Mutations in a minibinder against a Phenylobacterium ACT domain-containing protein

The starting design, an 89-residue minibinder, sat across helices and a strand of an ACT domain-containing protein from Phenylobacterium sp. All structures and binding outcomes here were computed, not measured.

Target: MTGPAAGAARRCFLIDASTESDALLRVLTPFAVQGVDLLEVTLVRTEGGICVRVETEGLDARRAETLTRRLEGLPVVIRVGLGWRAAAQAAA

Starting design: HNSMETTLEIVYRPKGTSALIKIAIIHRDGIYRLVVRDIKGEVYVRRLRTLRAALEKLLELLKMIARKYGYRFSDLEPPEARERRRIVN

The two are predicted to dock like this:
């Protein structure tokens, strides 16, 4: 499924993780292993942990699903939300 | 043709201190430069080919710094992090 606008393979991962000291590094490692270009990383402290927002480029839907499942398998990860810029359109 | 530079900045603080460990992973022209400034201002610089290698080395350095200053790695508070990008000529 490719198209000019869908070629905007920018995807946003919202990753809720525990407060363990290495949680950020553990969260980023699957992206690094897959060689995914990171456009933005931000981290917000939450009441029960951290929320890491990772924006990527060049990641198709299948690789994004694989990354999501890998992230969900990490002990430090509570949940993963996956979105992309076209996902906002689909929600409308 | 412009070059893109990205910098992932991470800050850790050992629990119960006002001191900071400041980290930058700077990616430019296929090279990742890892820069770590520890709680006493000592600076560690490493060059790596991949982000994975930079993250692995960062973890090694954070554990070494903890041993050096007598705190446990688990005593680091949750980090702050931000990435920025700029075009360089």
């Amino acid at each position: 499924m490719t198209g000019p606008a869908a070629g905007a393979a920018r995807r946003c991962f919202l990753i809720d993780a525990s407060t363990e000291s290495d949680a950020l590094l553990r969260v980023l490692t699957p992206f690094a292993v897959q060689g995914v270009d990171l456009l933005e990383v931000t981290l917000v402290r939450t009441e029960g942990g951290i929320c890491v927002r990772v924006e990527t480029e060049g990641l198709d839907a299948r690789r994004a699903e694989t990354l999501t499942r890998r992230l969900e398998g990490l002990p430090v990860v509570i949940r993963v939300g996956l979105g992309w810029r076209a996902a906002a359109q689909a929600a409308a | 043709h412009n070059s893109m530079e990205t910098t992932l900045e991470i800050v850790y603080r050992p629990k119960g201190t006002s001191a900071l460990i400041k980290i930058a992973i700077i990616h430019r022209d296929g090279i990742y430069r890892l820069v770590v400034r520890d709680i006493k201002g000592e600076v560690y610089v490493r060059r790596l080919r991949t982000l994975r290698a930079a993250l692995e080395k960062l973890l090694e350095l954070l554990k070494m710094i903890a041993r050096k200053y007598g705190y446990r790695f688990s005593d680091l508070e949750p980090p702050e992090a931000r990435e920025r990008r700029r075009i360089v000529n």

The binder's first helix laid Leu51, Arg52, Leu55, Leu58 and Leu59 against a largely nonpolar helical face, from target Leu25 to Val33. Its fifth strand paired with the target strand carrying Val41 and Leu43, while the preceding loop met target Ser21. Residues below are the binder's unless assigned to the target.

The first step, asparagine in place of Leu76 and methionine in place of Arg85, left the predicted hold on the target far looser than at the start. In the fifth strand, Leu76 had made a backbone hydrogen bond to target Ser21, and Arg85 had rested against target Leu39. The variant could not be placed reliably, and the starting design was kept.

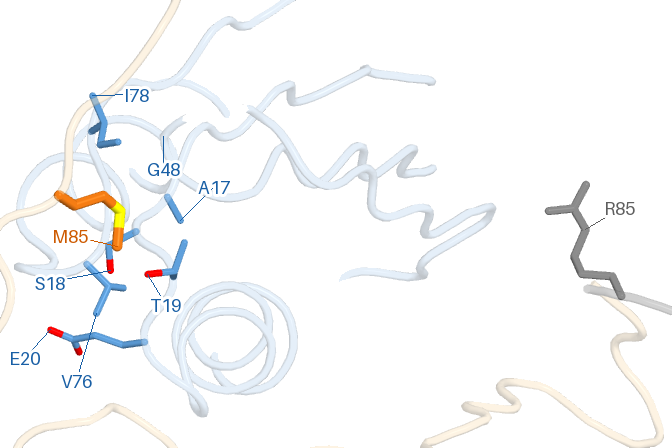
Methionine (orange) in place of Arg85 (gray), overlaid on the earlier pose, with target residues including Ala17, Ser18, Thr19 and Glu20 in blue. These views use one predicted model apiece and draw its polar contacts as dashes; a bond that most other predictions lack is treated as absent in the text.

Bearing only asparagine in place of Leu76, the binder was predicted to stick far worse than the starting design. This mutation was thus enough to unsettle the modelled complex. Leucine's bond to target Ser21 ran through its backbone, so the contacts did not explain the loss, though asparagine may have supported the strand poorly.

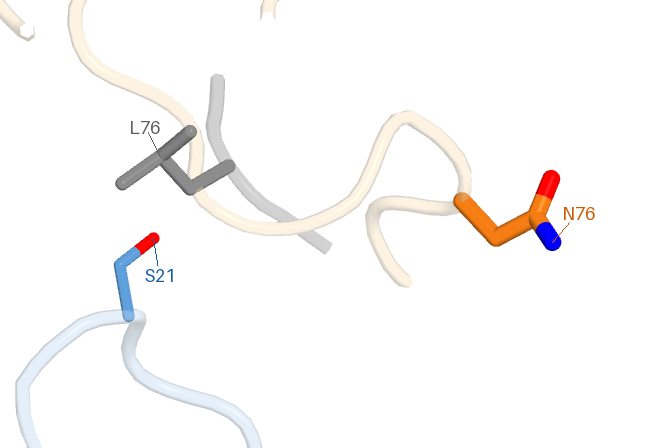
Asparagine in place of Leu76, overlaid on the earlier pose, with target Ser21.

The variant with methionine in place of Arg52 looked, by prediction, like a worse binder than the starting design. Arginine had leaned from the helix onto target Ala32 and Val33, whereas the variant had no dependable position. Those nonpolar neighbors offered no obvious reason to disfavor methionine.

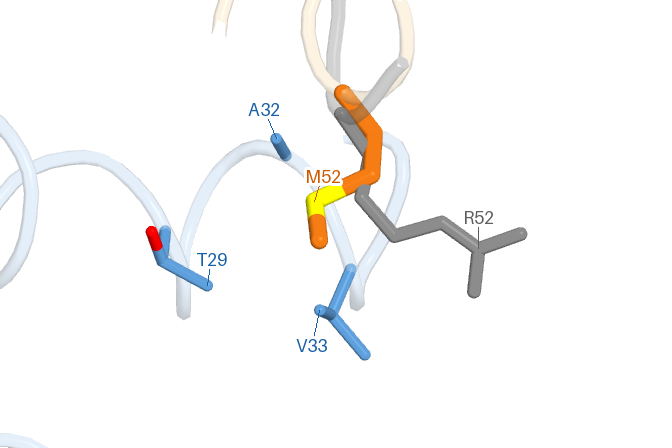
Methionine in place of Arg52, with target Thr29, Ala32 and Val33.

Methionine in place of Leu55, with leucine in place of Ser74, rendered the modelled binder far less sticky. Leu55 had pressed against target Leu28, and the loop backbone at Ser74 had hydrogen-bonded to target Ser21; the new contacts were uncertain. Poorer helix packing or a distorted loop could have been responsible.

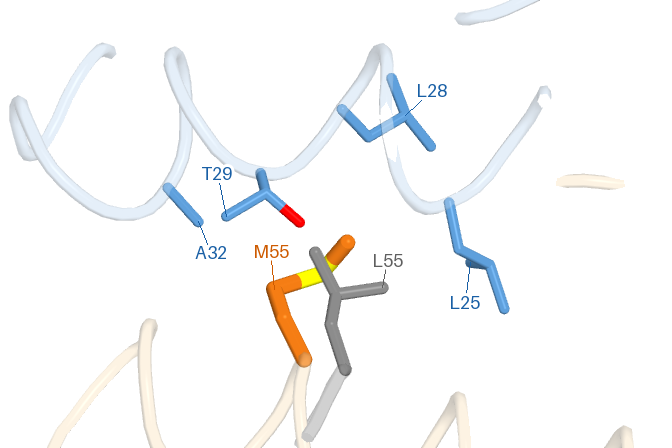
Methionine in place of Leu55, with target Leu25, Leu28, Thr29 and Ala32.

Histidine in place of Leu51 and aspartate in place of Pro78 left the computed hold far looser, so the starting design remained the best so far. Leu51 had covered target Ala32 and Leu38, while Pro78 had touched target Thr19 and made a backbone hydrogen bond to target Arg45. No clear arrangement emerged, perhaps because polar groups are costly to bury at either site.

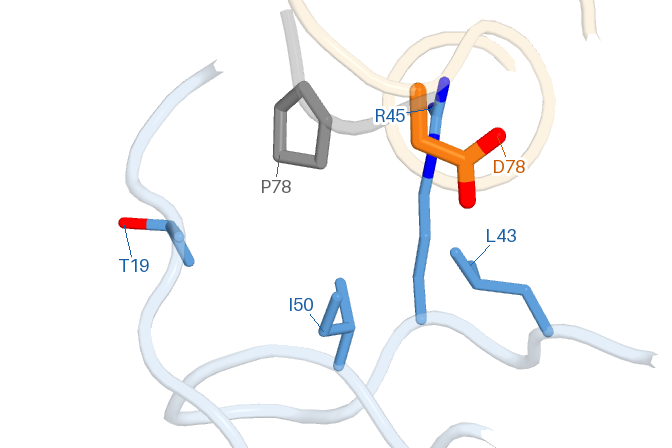
Aspartate in place of Pro78, overlaid on the earlier pose, with target Thr19, Leu43, Arg45 and Ile50.

With isoleucine in place of Pro79, the binder was predicted to stick far better, and it became the best design so far. Proline had lain against target Leu24 and Leu43; isoleucine lay against target Arg45 instead. Pro78 left target Thr19 to take over the vacated contacts, and Ala81 also reached target Leu24. Isoleucine favors extended strands, which proline disrupts, so the fifth strand may have settled more naturally against the target.

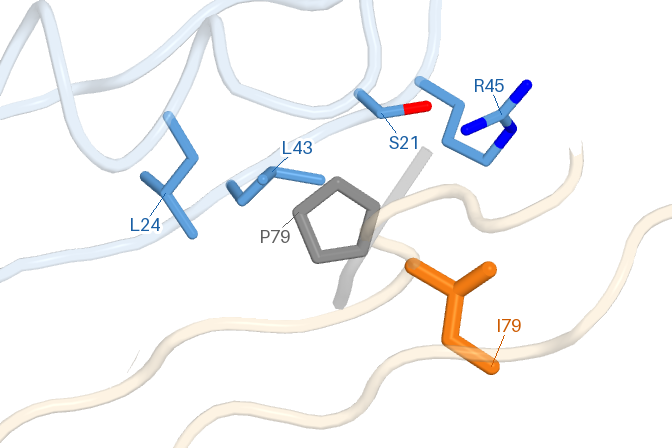
Isoleucine in place of Pro79, with target Ser21, Leu24, Leu43 and Arg45.

Built on that design, a variant with valine in place of Leu51 and leucine in place of Arg82 looked like a far worse binder in the predictions. Leu51 had contacted target Ala32, whereas Arg82, in the fifth strand, had only grazed target Val41. The variant's placement was unresolved. Valine's shorter reach and poorer fit to helices were plausible causes, but neither mutation was tested alone.

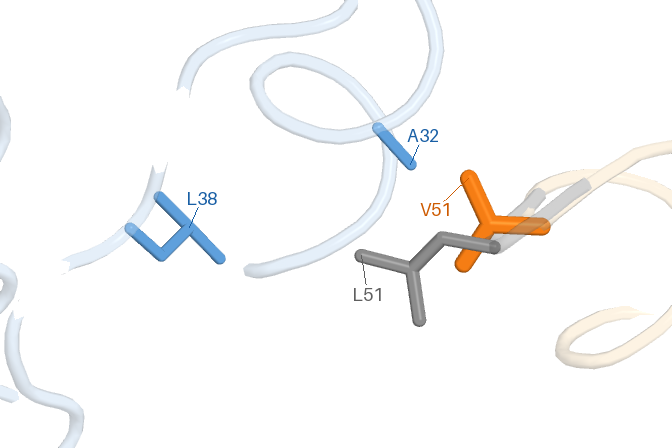
Valine in place of Leu51, with target Ala32 and Leu38.

Leucine in place of Arg52 rendered the modelled binder no more or less sticky, and was not kept. Both side chains rested on target Val33, suggesting that this helix position did not need a charge. Why methionine had fared worse, in the starting design, remained unclear.

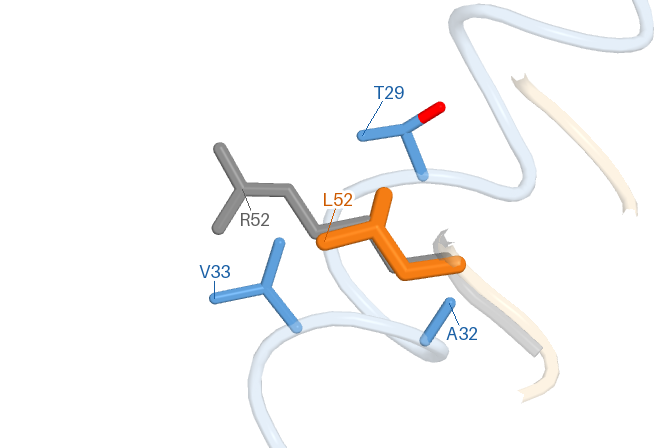
Leucine in place of Arg52, with target Thr29, Ala32 and Val33.

Glutamine in place of Glu77 left the predicted hold about as it was, and was not adopted. From the fifth strand, glutamate had lain against target Arg45 in a salt bridge; glutamine merely brushed it. Binder Arg13 was also no longer close to that positive charge, so reduced repulsion may have offset the lost attraction.

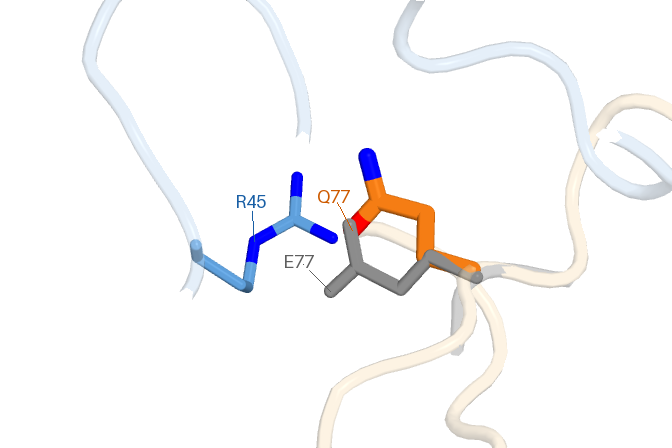
Glutamine in place of Glu77, with target Arg45.

The binder bearing histidine in place of Phe73 and lysine in place of Arg85 was predicted to stick worse than the best design so far. Phenylalanine had covered target Ser21 and Asp22; histidine hydrogen-bonded to both but packed only against the serine. The backbone bonds from positions 73, 74 and 76 to target Ser21 disappeared. Lysine traded packing against target Leu39 for a hydrogen bond to the backbone of target Leu38. The new polar contacts apparently did not repay these losses.

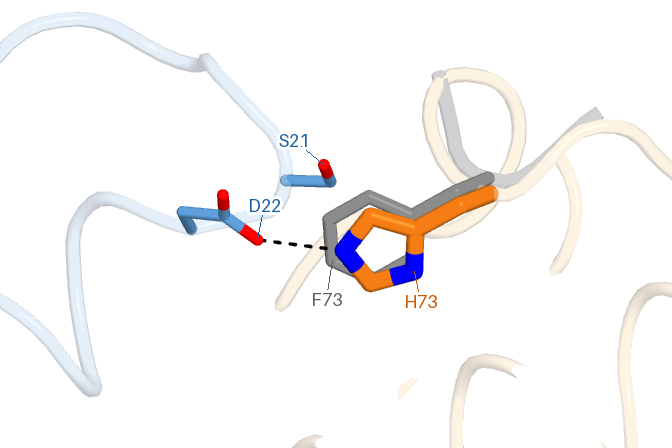
Histidine in place of Phe73, with target Ser21 and Asp22.

The variant with leucine in place of Tyr12 and proline in place of Ile79 looked like a far worse binder when modelled. Tyr12, in the first strand, had hydrogen-bonded to the backbone of target Ser21, which a leucine side chain cannot do, and Ile79 had met target Arg45. No trustworthy arrangement resulted. Restoring proline undid an earlier gain, leaving leucine's share of the loss unknown.

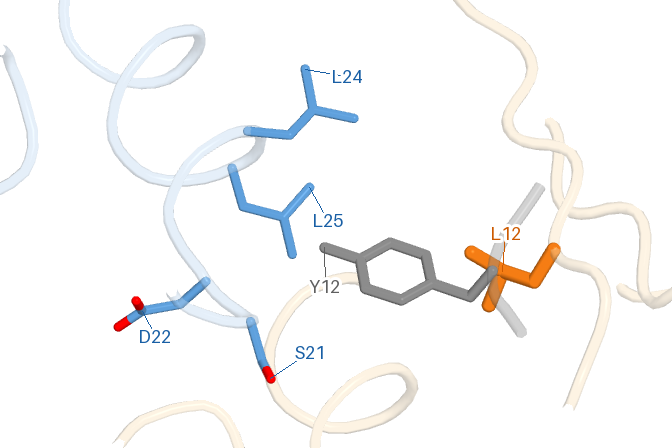
Leucine in place of Tyr12, overlaid on the earlier pose, with target Ser21, Asp22, Leu24 and Leu25.

Aspartate in place of Ser18, with leucine in place of Arg52, made no clear difference to predicted stickiness, and neither was carried forward. Loop position 18 had no lasting contact with the target before or after, and leucine again preserved the contact with target Val33.

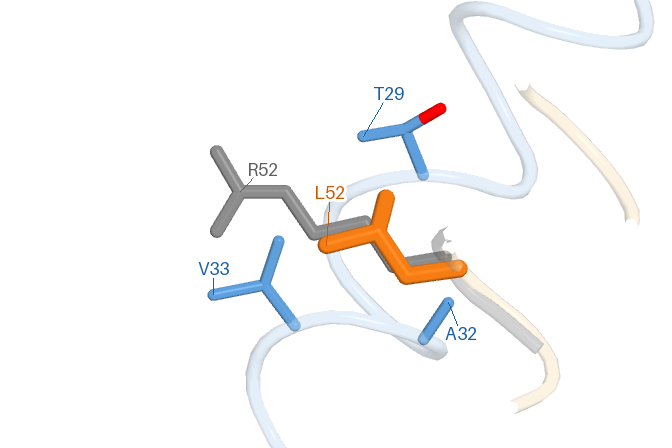
Leucine in place of Arg52, shown beside target Thr29, Ala32 and Val33.

Tyrosine in place of Ser74 left the computed hold looser than that of the best design so far. The backbone hydrogen bond to target Ser21 survived, so the contacts did not explain the decline. The loop may have accommodated a small side chain more easily.

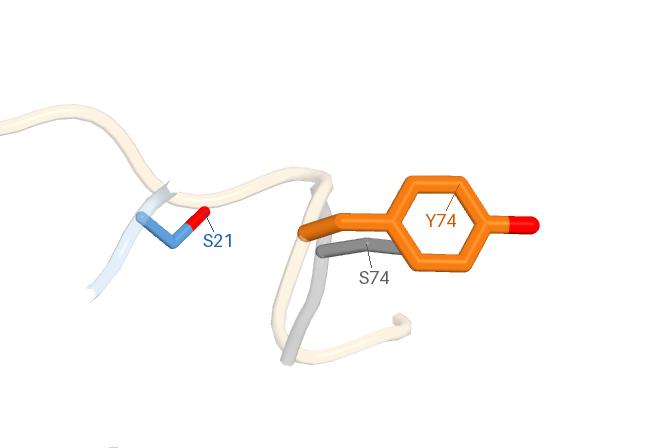
Tyrosine in place of Ser74, with target Ser21.

With tryptophan in place of Ile10 and methionine in place of Ile79, the binder was expected to stick far worse. Ile10, in the first strand, had touched target Leu24, and Ile79 had touched target Arg45; the variant found no settled position. Tryptophan may have crowded the interface, or methionine may have braced the fifth strand less well.

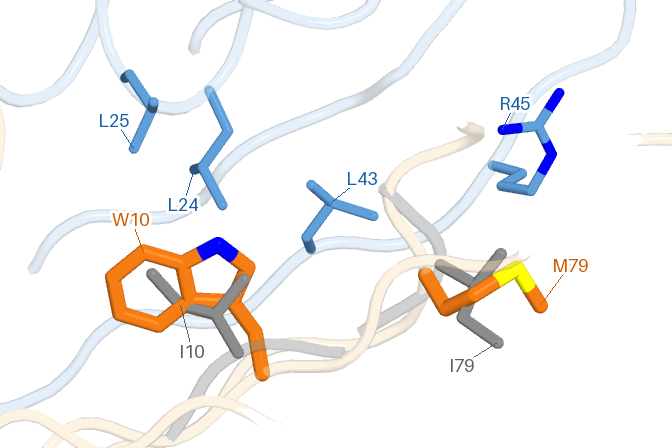
Tryptophan in place of Ile10 and methionine in place of Ile79, with target Leu24, Leu25, Leu43 and Arg45.

The variant with glycine in place of Leu55 looked, by prediction, like a far worse binder than the best design so far. It lacked the side chain that had met target Leu28, and its docking was uncertain. Glycine probably both left a gap in the nonpolar packing and weakened the helix.

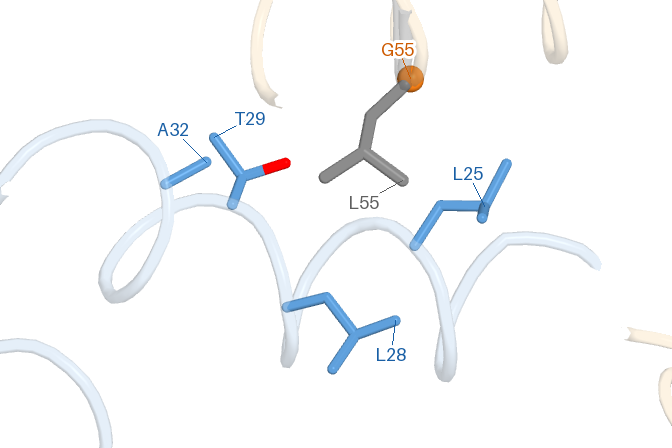
Glycine in place of Leu55, overlaid on the earlier pose, with target Leu25, Leu28, Thr29 and Ala32.

Valine in place of both Ala81 and Glu83 rendered the modelled binder stickier, and both mutations were kept. Val81 retained contact with target Leu24 and Leu43 and added target Val41. Val83 stayed against target Glu40 and Val41 but exchanged target Leu38 for Leu39, whose backbone gained a hydrogen bond from binder Arg85. The backbone bonds from positions 81 and 83 to the target strand were no longer seen, nor were the contacts of Ile10 and Ile79. Valine's nonpolar bulk and preference for strands may have outweighed those losses, although this step isolated neither mutation.

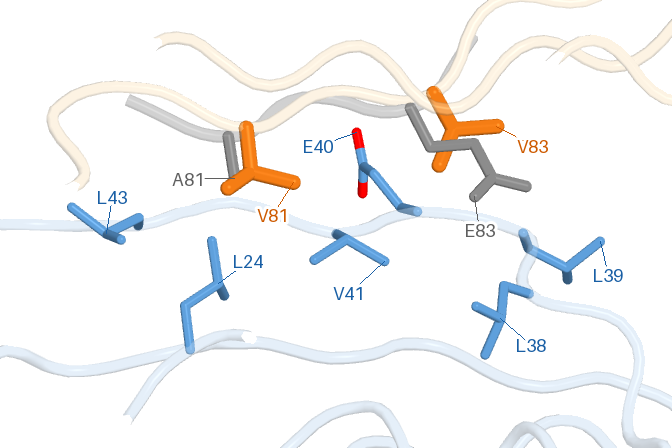
Valine in place of Ala81 and Glu83, with target Leu24, Leu38, Leu39, Glu40, Val41 and Leu43.

The best design overall carried Ile79, Val81 and Val83. It was predicted to bind far better than the start, with a confidently modelled interface.

Final design: HNSMETTLEIVYRPKGTSALIKIAIIHRDGIYRLVVRDIKGEVYVRRLRTLRAALEKLLELLKMIARKYGYRFSDLEPIEVRVRRRIVN

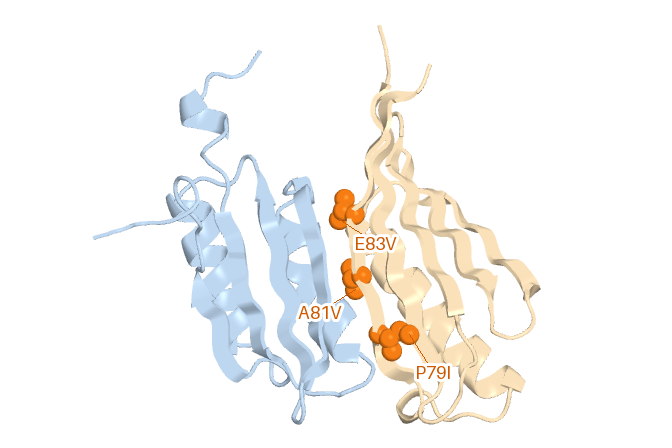
The final complex, with the target pale blue, the binder pale orange and side chains that differ from the start as orange spheres.

Against this target, the predictions favored nonpolar packing along both helix and strand. Binder leucines at 51, 55, 58 and 59 covered target Ala32, Leu28 and Leu25, although positions 58 and 59 were never varied. Along the target strand, the preferred residues were Leu76, isoleucine at 79 and valines together at 81 and 83, with Pro78 against target Leu24 and Leu43. Around target Ser21, the favored designs kept Tyr12, Phe73, a small Ser74 and the loop's backbone hydrogen bonds. Charge appeared dispensable at 52 and 77.

The predictions argued against proline at 79, asparagine at 76, glycine at 55, tyrosine at 74 and methionine at 52. Polar residues at 51, 73 or 78, a shorter side chain at 51 and a large ring at 10 also appeared unfavorable, but were tested only alongside other mutations.